# Reading a nanobody interface with aspartate 1-decarboxylase

Target, aspartate 1-decarboxylase: MRWVLRSKIHKATVTRTDLHYIGSITIDEDLLERVGLWPGEKVLIVSNTTGMRLETYVITGRRGSGEVCMNGASAHLIKAGEEIIIMGFELTDKPIAPRVVLVDRRNAVIEYLSDE

Starting nanobody, numbered sequentially along its chain: QVQLVESGGGLVQAGGSLRLSCAASGLTLNLAVMAWFRRAPGKEREFVAAIILSNDNTYYADSVKGRFTISRDHAKNTVSLQMNSLRPEDTAVYYCAATEEVFEDLLDDEEFYKYWGQGTRVTVSA

Co-folded model of the target and the binder:
Amino acid sequence: MRWVLRSKIHKATVTRTDLHYIGSITIDEDLLERVGLWPGEKVLIVSNTTGMRLETYVITGRRGSGEVCMNGASAHLIKAGEEIIIMGFELTDKPIAPRVVLVDRRNAVIEYLSDE
Amino acid sequence: QVQLVESGGGLVQAGGSLRLSCAASGLTLNLAVMAWFRRAPGKEREFVAAIILSNDNTYYADSVKGRFTISRDHAKNTVSLQMNSLRPEDTAVYYCAATEEVFEDLLDDEEFYKYWGQGTRVTVSA
Repeated sequence: MRWVLRSKIHKATVTRTDLHYIGSITIDEDLLERVGLWPGEKVLIVSNTTGMRLETYVITGRRGSGEVCMNGASAHLIKAGEEIIIMGFELTDKPIAPRVVLVDRRNAVIEYLSDE
Repeated sequence: QVQLVESGGGLVQAGGSLRLSCAASGLTLNLAVMAWFRRAPGKEREFVAAIILSNDNTYYADSVKGRFTISRDHAKNTVSLQMNSLRPEDTAVYYCAATEEVFEDLLDDEEFYKYWGQGTRVTVSA
């Protein structure tokens, strides 16, 4: 079995941070559904702005809000206004086609992509 | 929880320059955007400039582009507005504003901003 990319939100903008909340990333529920990420799922986050990389877990944000909020200790590492990539992986023995979205500055889906 | 204090207003002749400053204090760790708005006598408050604190990206109203520059001191939560080539139409009370969210298409909307200063008066004489 191999870890394979299953979900990717490309070029999301961090809209807010909350240093005092439990460590996680809050993501608009519509975005989660479009790429197949579950609440509580582990994600890899990479900042295009700084090169920072971290792992955390997903919690659900208000549908249609465009919210992407870094919570807890991750808010020291990735700030509001940074451009990030959010990736989810699957352990599988078969090739899969990942769901990849490109988003605009409101974190609304512009298009579905093949992995770039 | 965040307090904003403007300074640097005053009287200047047309064609002159002024530099405004805004200091943020209090619970500032989550601040994401700082901006300047202005209100001329008898008019509604209007957007002047904004800066996104994480990447220093700046945004300007068309009426001030090329004449005004917003900048920040990375060591402090302080933003400045350098105003050059001032005109009588720039006469206004200038307000510092701040918010904890980044939505780039809302930066010119005064309802987007959570925290406001008391304003500093700029008068440009002919």

Every structure and effect described here is computed, with no confirmation by experiment.

## 1. p.Asp105Asn

The starting nanobody has no reliable placement on the target, so the contacts of its CDR3 residue Asp105 are unknown. Is p.Asp105Asn predicted to help binding, hinder it, or neither?

It hinders. The swap removes a negative charge, but the mutant cannot be placed either, so no contact explains the decline. The start remains the working design.

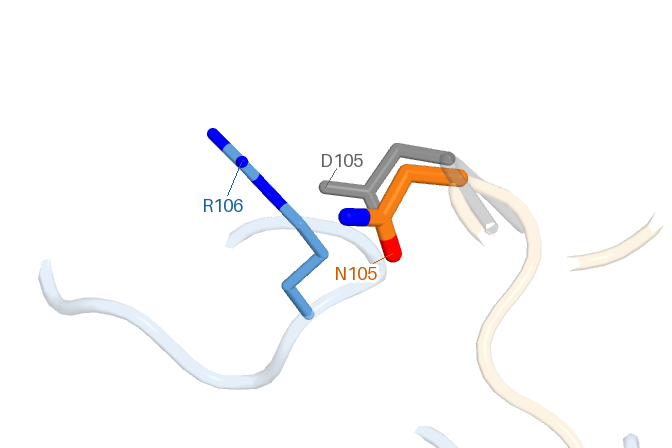
The p.Asp105Asn swap with target Arg106, showing the old side chain in gray, the new one in orange and the target in blue. Dashes in these pictures mark polar contacts in a single prediction; the text goes by what most predictions agree on, which may be fewer bonds.

## 2. p.Phe103Lys + p.Leu106Phe

Neither of these CDR3 residues has a known partner. Would discarding p.Phe103Lys + p.Leu106Phe mean missing a better binder?

No, predicted binding declines. The placement stays uncertain, and neither swap can be blamed individually.

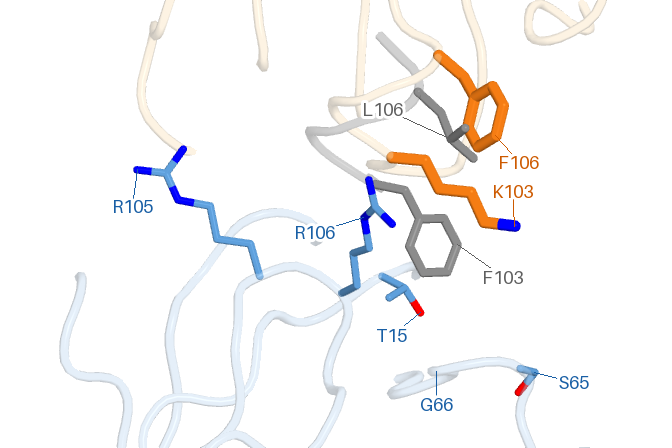
The p.Phe103Lys + p.Leu106Phe swaps with target Thr15, Gly66, Arg105 and Arg106.

## 3. p.Phe103Trp

With the contacts of binder Phe103 still unknown, would you class p.Phe103Trp as enhancing, reducing or preserving predicted affinity?

Greatly enhancing. The nanobody now takes a definite position, with Trp103 against target Thr15, Gly66 and Arg106. The larger indole ring probably covers this patch more fully than a phenyl ring can. This mutant becomes the working design.

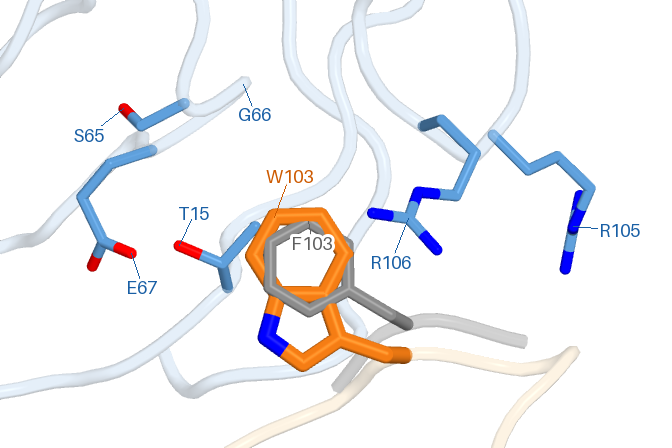
The p.Phe103Trp swap with target Thr15, Gly66 and Arg106.

## 4. p.Trp103Phe + p.Glu111Asp

In CDR3, Trp103 rests on target Thr15, Gly66 and Arg106, while Glu111 makes no lasting contact. Is modelled binding tighter or looser after p.Trp103Phe + p.Glu111Asp?

Much looser, and the placement becomes uncertain again. Undoing the tryptophan is the likely cause, though p.Glu111Asp may contribute.

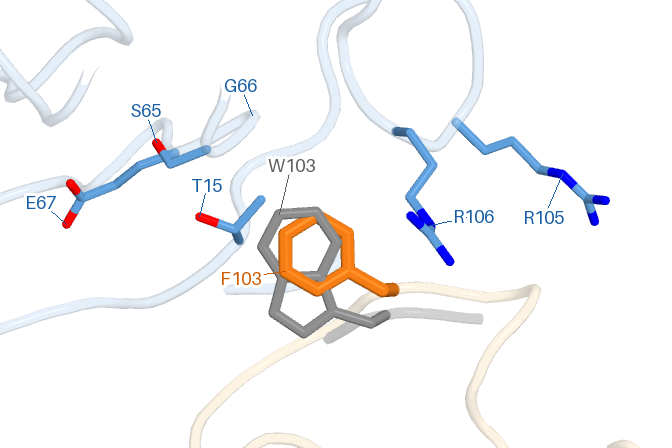
The p.Trp103Phe swap with target Thr15, Gly66 and Arg106.

## 5. p.Glu101Tyr + p.Trp103Phe

Binder Glu101, also in CDR3, lies against target Arg16, and binder Trp103 covers its patch. What does p.Glu101Tyr + p.Trp103Phe do to binding?

The predicted effect is strongly negative, with no dependable binding position. Losing the indole could suffice, so this says little about tyrosine at 101.

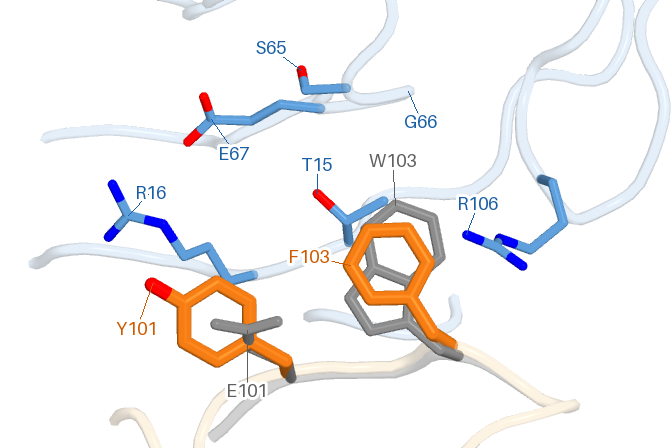
The p.Glu101Tyr + p.Trp103Phe swaps with target Thr15, Arg16, Gly66 and Arg106.

## 6. p.Leu29Gln + p.Asp56Gly

Leu29 in CDR1 touches target Leu19, while Asp56 in CDR2 has no consistent partner. Is binding impaired by p.Leu29Gln + p.Asp56Gly?

No, it is predicted to improve. Gln29 still touches target Leu19 and Gly56 finds no partner, so the contacts neither explain the gain nor assign it to one swap. Both enter the working design.

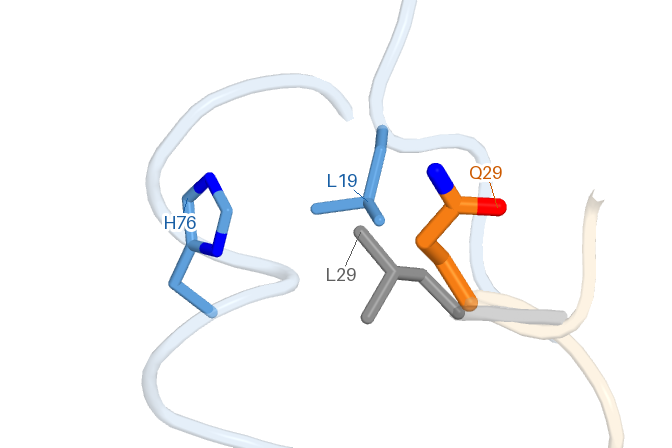
The p.Leu29Gln swap with target Leu19 and His76.

## 7. p.Trp103Gln

Binder Trp103 still lies on target Thr15, Gly66 and Arg106. What is your verdict on p.Trp103Gln: help, hindrance or neither?

A major hindrance to predicted binding. Gln103 keeps no stable hold on the target, probably because a flexible amide cannot replace a broad, rigid ring.

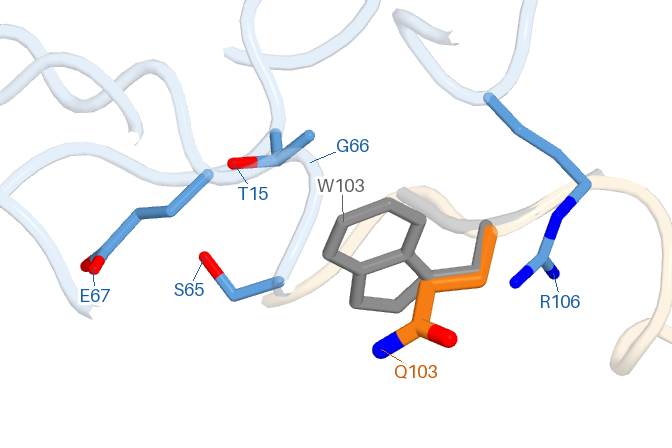
The p.Trp103Gln swap with target Thr15, Gly66 and Arg106.

## 8. p.Val102Leu

Val102 in CDR3 shares a backbone-to-backbone hydrogen bond with target Thr15 and nestles against target Ala80 and Gly81. Would skipping p.Val102Leu cost you a better binder?

No, computed binding falls sharply, and the mutant cannot be reliably placed. Leucine is also hydrophobic but branches farther from the backbone, so shape may be the problem.

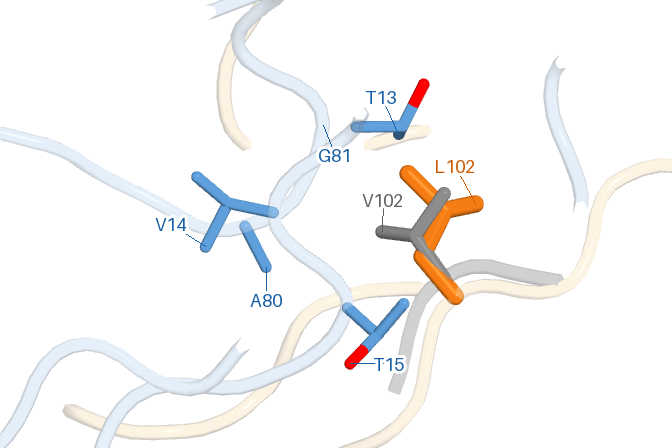
The p.Val102Leu swap with target Thr15, Ala80 and Gly81.

## 9. p.Ile52Thr

Ile52 in CDR2 only grazes target Ala80 and Gly81. Does p.Ile52Thr raise, lower or preserve predicted affinity?

It lowers it greatly. Thr52 grazes the same residues, so the contacts offer no explanation. Perhaps the larger, more hydrophobic isoleucine supports the nanobody's own loops.

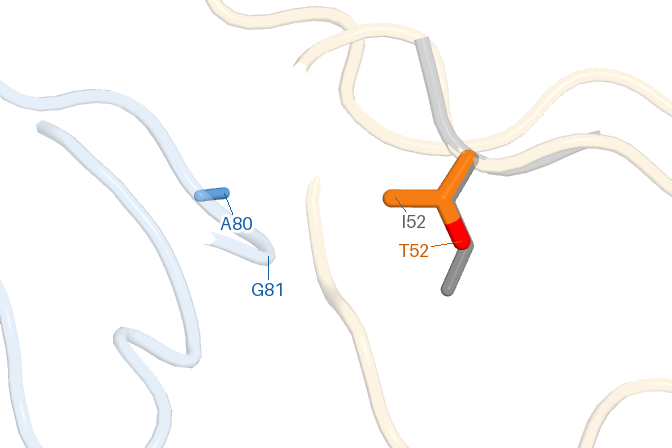
The p.Ile52Thr swap with target Ala80 and Gly81.

## 10. p.Ile52Gln + p.Val102Met

Binder Ile52 brushes target Ala80 and Gly81, where binder Val102 sits while bonding to target Thr15. Should you expect tighter or looser binding after p.Ile52Gln + p.Val102Met?

Far looser, by prediction, and no clear arrangement emerges. Both swaps replace branched side chains with flexible ones, which may unsettle this region, but their effects cannot be separated.

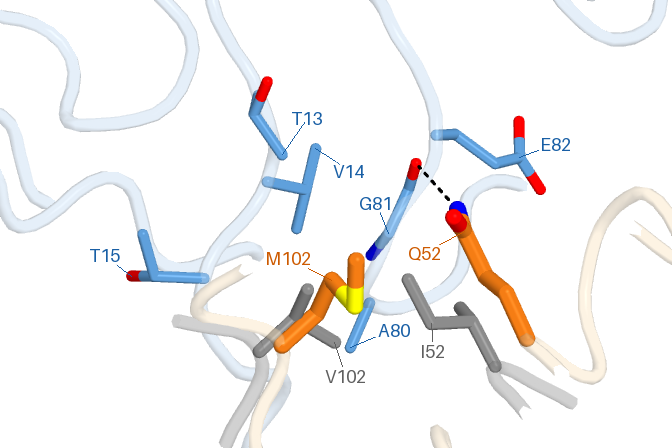
The p.Ile52Gln + p.Val102Met swaps with target Thr15, Ala80 and Gly81.

## 11. p.Asn30Trp

Asn30 in CDR1 hydrogen-bonds to target Thr17. What is the predicted effect of p.Asn30Trp on binding?

Positive. Trp30 trades that bond for one to the backbone of target Ala75 and lies against target Leu19 and Lys79. Nearby, binder Thr28 gains a backbone hydrogen bond to target His20, and binder Gln29 shifts its packing from target Leu19 to Asp18, with which it also hydrogen-bonds. The indole probably buries more nonpolar surface while reseating the loop. The working design takes this swap.

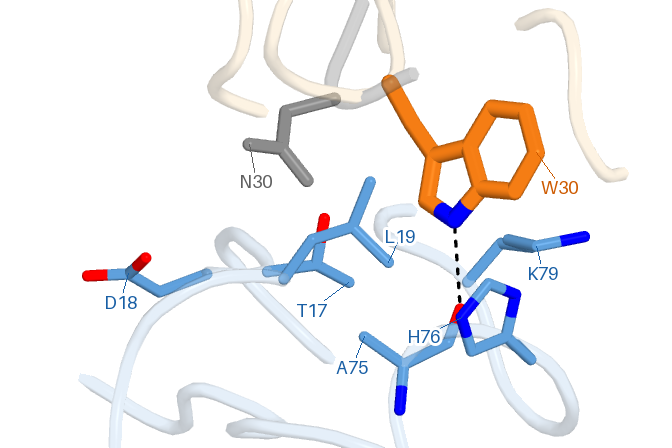
The p.Asn30Trp swap with target Thr17, Leu19, Ala75 and Lys79.

## 12. p.Glu104Phe

Glu104 in CDR3 leans on target Arg105 and forms a salt bridge with it. Does p.Glu104Phe impair predicted binding?

Yes, severely. Phe104 touches target Thr13 and Arg105, and binder Tyr59 gains a hydrogen bond to that arginine, but these apparently cannot make up for the lost charge pair.

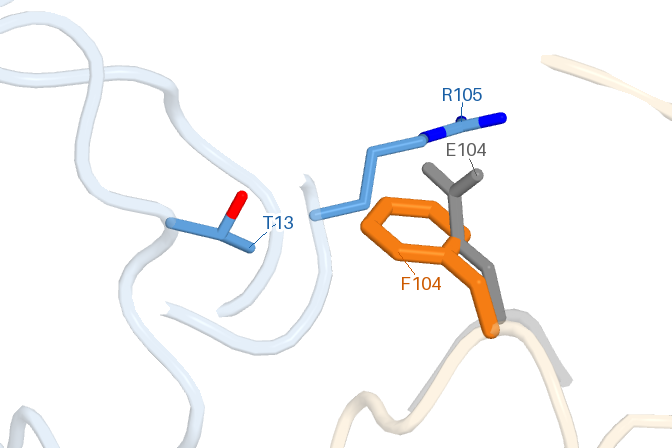
The p.Glu104Phe swap with target Thr13 and Arg105.

## 13. p.Trp103Phe

Binder Trp103 spans target Thr15, Gly66 and Arg106. Made alone in this working design, is p.Trp103Phe a help, a hindrance or neither?

A predicted hindrance. Phe103 keeps target Thr15 and Arg106 but loses Gly66, suggesting that the smaller ring lacks reach. The nanobody holds its position this time, perhaps steadied by the swaps adopted elsewhere.

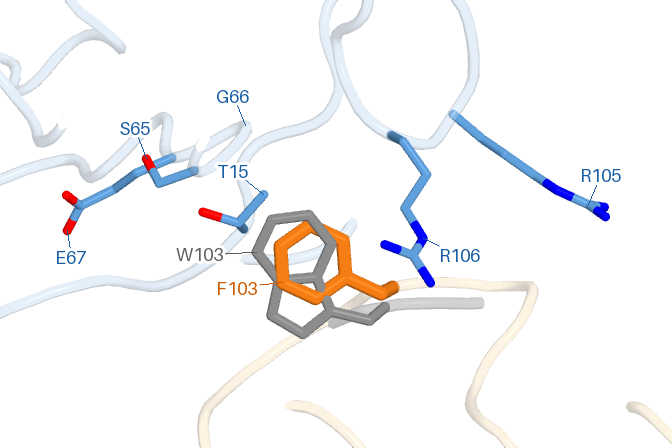
The p.Trp103Phe swap with target Thr15, Gly66 and Arg106.

## 14. p.Trp103Gly

Glycine removes the whole side chain that covers this same patch. Would passing over p.Trp103Gly mean overlooking a better binder?

No, expected binding drops steeply and the placement becomes unreliable. Lost packing and a floppier CDR3 are both plausible causes.

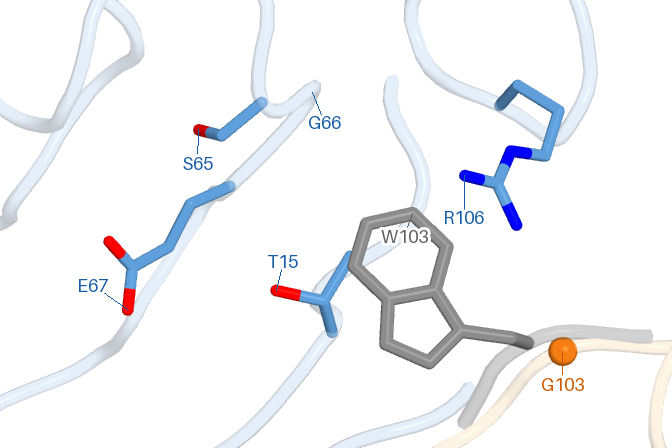
The p.Trp103Gly mutant laid onto the working design's pose, with target Thr15, Gly66 and Arg106.

## 15. p.Trp103Ser

Serine offers a small polar group in place of the indole on target Thr15, Gly66 and Arg106. Is p.Trp103Ser predicted to be affinity-enhancing, affinity-reducing or neutral?

Strongly reducing, with no trustworthy binding position. Serine is probably too short to span the patch.

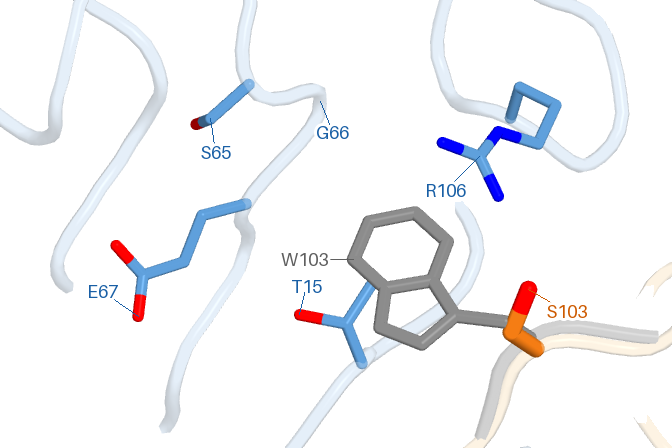
The p.Trp103Ser mutant laid onto the working design's pose, with target Thr15, Gly66 and Arg106.

## 16. p.Val102Phe

Binder Val102 retains its backbone bond to target Thr15 and its contact with target Ala80 and Gly81. Does p.Val102Phe tighten or loosen modelled binding?

Neither, really. Phe102 keeps those interactions and adds packing against target Thr13 and Thr15, while binder Asn55 loses its hydrogen bond to the backbone of target Gly81. Gain and loss may cancel. Bulk alone seems not to explain the leucine result, although that mutant also lacks Trp30. The working design keeps valine.

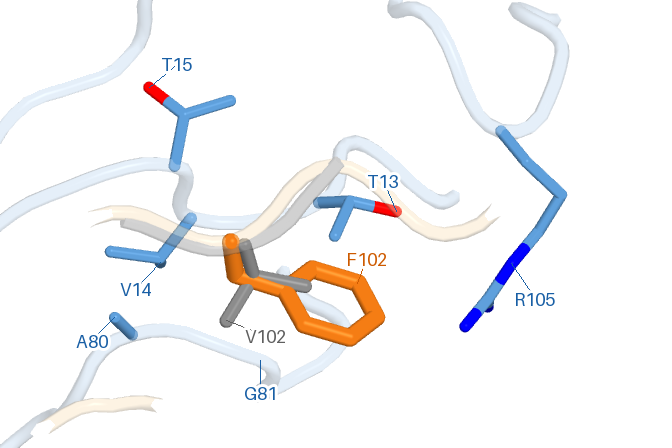
The p.Val102Phe swap with target Thr13, Thr15, Ala80 and Gly81.

## 17. p.Asp105Ile

Asp105 in CDR3 sits against target Arg106 in a salt bridge. What is the effect of p.Asp105Ile on binding?

Strongly negative in the prediction, and the nanobody has no settled position. A hydrophobic side chain cannot balance the arginine's charge, which likely accounts for the loss.

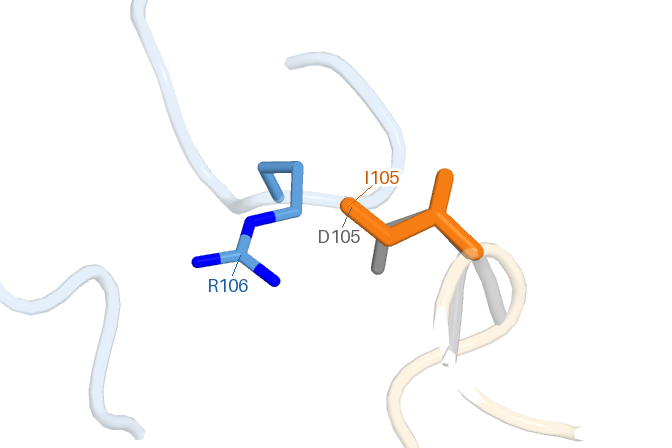
The p.Asp105Ile mutant laid onto the working design's pose, with target Arg106.

## 18. p.Asp105Gln

Glutamine keeps a polar group at the position where binder Asp105 pairs with target Arg106. Is predicted binding impaired by p.Asp105Gln?

Yes, heavily, and the placement is again uncertain. Asparagine, isoleucine and glutamine all fall short of aspartate, suggesting that the charge itself matters.

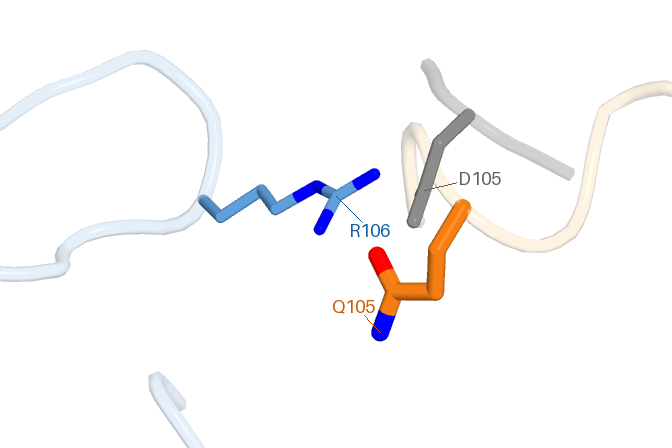
The p.Asp105Gln swap with target Arg106.

## What the target wants from a binder

The best design is mutant 11, carrying p.Leu29Gln + p.Asn30Trp + p.Asp56Gly + p.Phe103Trp. It is predicted to bind far better than the start, through a confidently modelled interface.

Its sequence: QVQLVESGGGLVQAGGSLRLSCAASGLTQWLAVMAWFRRAPGKEREFVAAIILSNGNTYYADSVKGRFTISRDHAKNTVSLQMNSLRPEDTAVYYCAATEEVWEDLLDDEEFYKYWGQGTRVTVSA

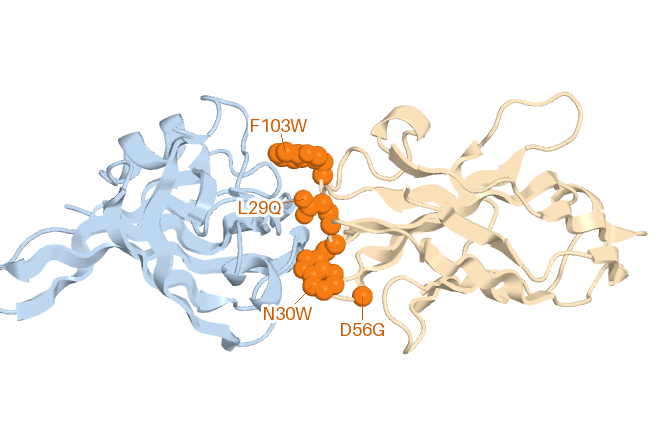
The final complex, with the target pale blue, the binder pale orange and side chains that differ from the start as orange spheres.

The predictions favor a CDR3 that combines a broad aromatic ring with two acids. Tryptophan at 103 covers target Thr15, Gly66 and Arg106, while binder Glu104 and Asp105 pair with target Arg105 and Arg106, respectively. Position 102 bonds to the backbone of target Thr15 and accepts valine or phenylalanine against target Ala80 and Gly81. Binder Glu101 meets target Arg16, though no mutant tests it alone.

In CDR1, they favor tryptophan at 30 against target Leu19 and Lys79, with binder Thr28 and Gln29 hydrogen-bonding along target Asp18 to His20. In CDR2, they favor keeping Ile52 despite its light contact, while Ser54 and Asn55 bond to the backbone of target Ala80 and Gly81.

They argue against smaller or polar side chains at binder position 103, uncharged ones at 104 or 105, threonine at 52 and leucine at 102.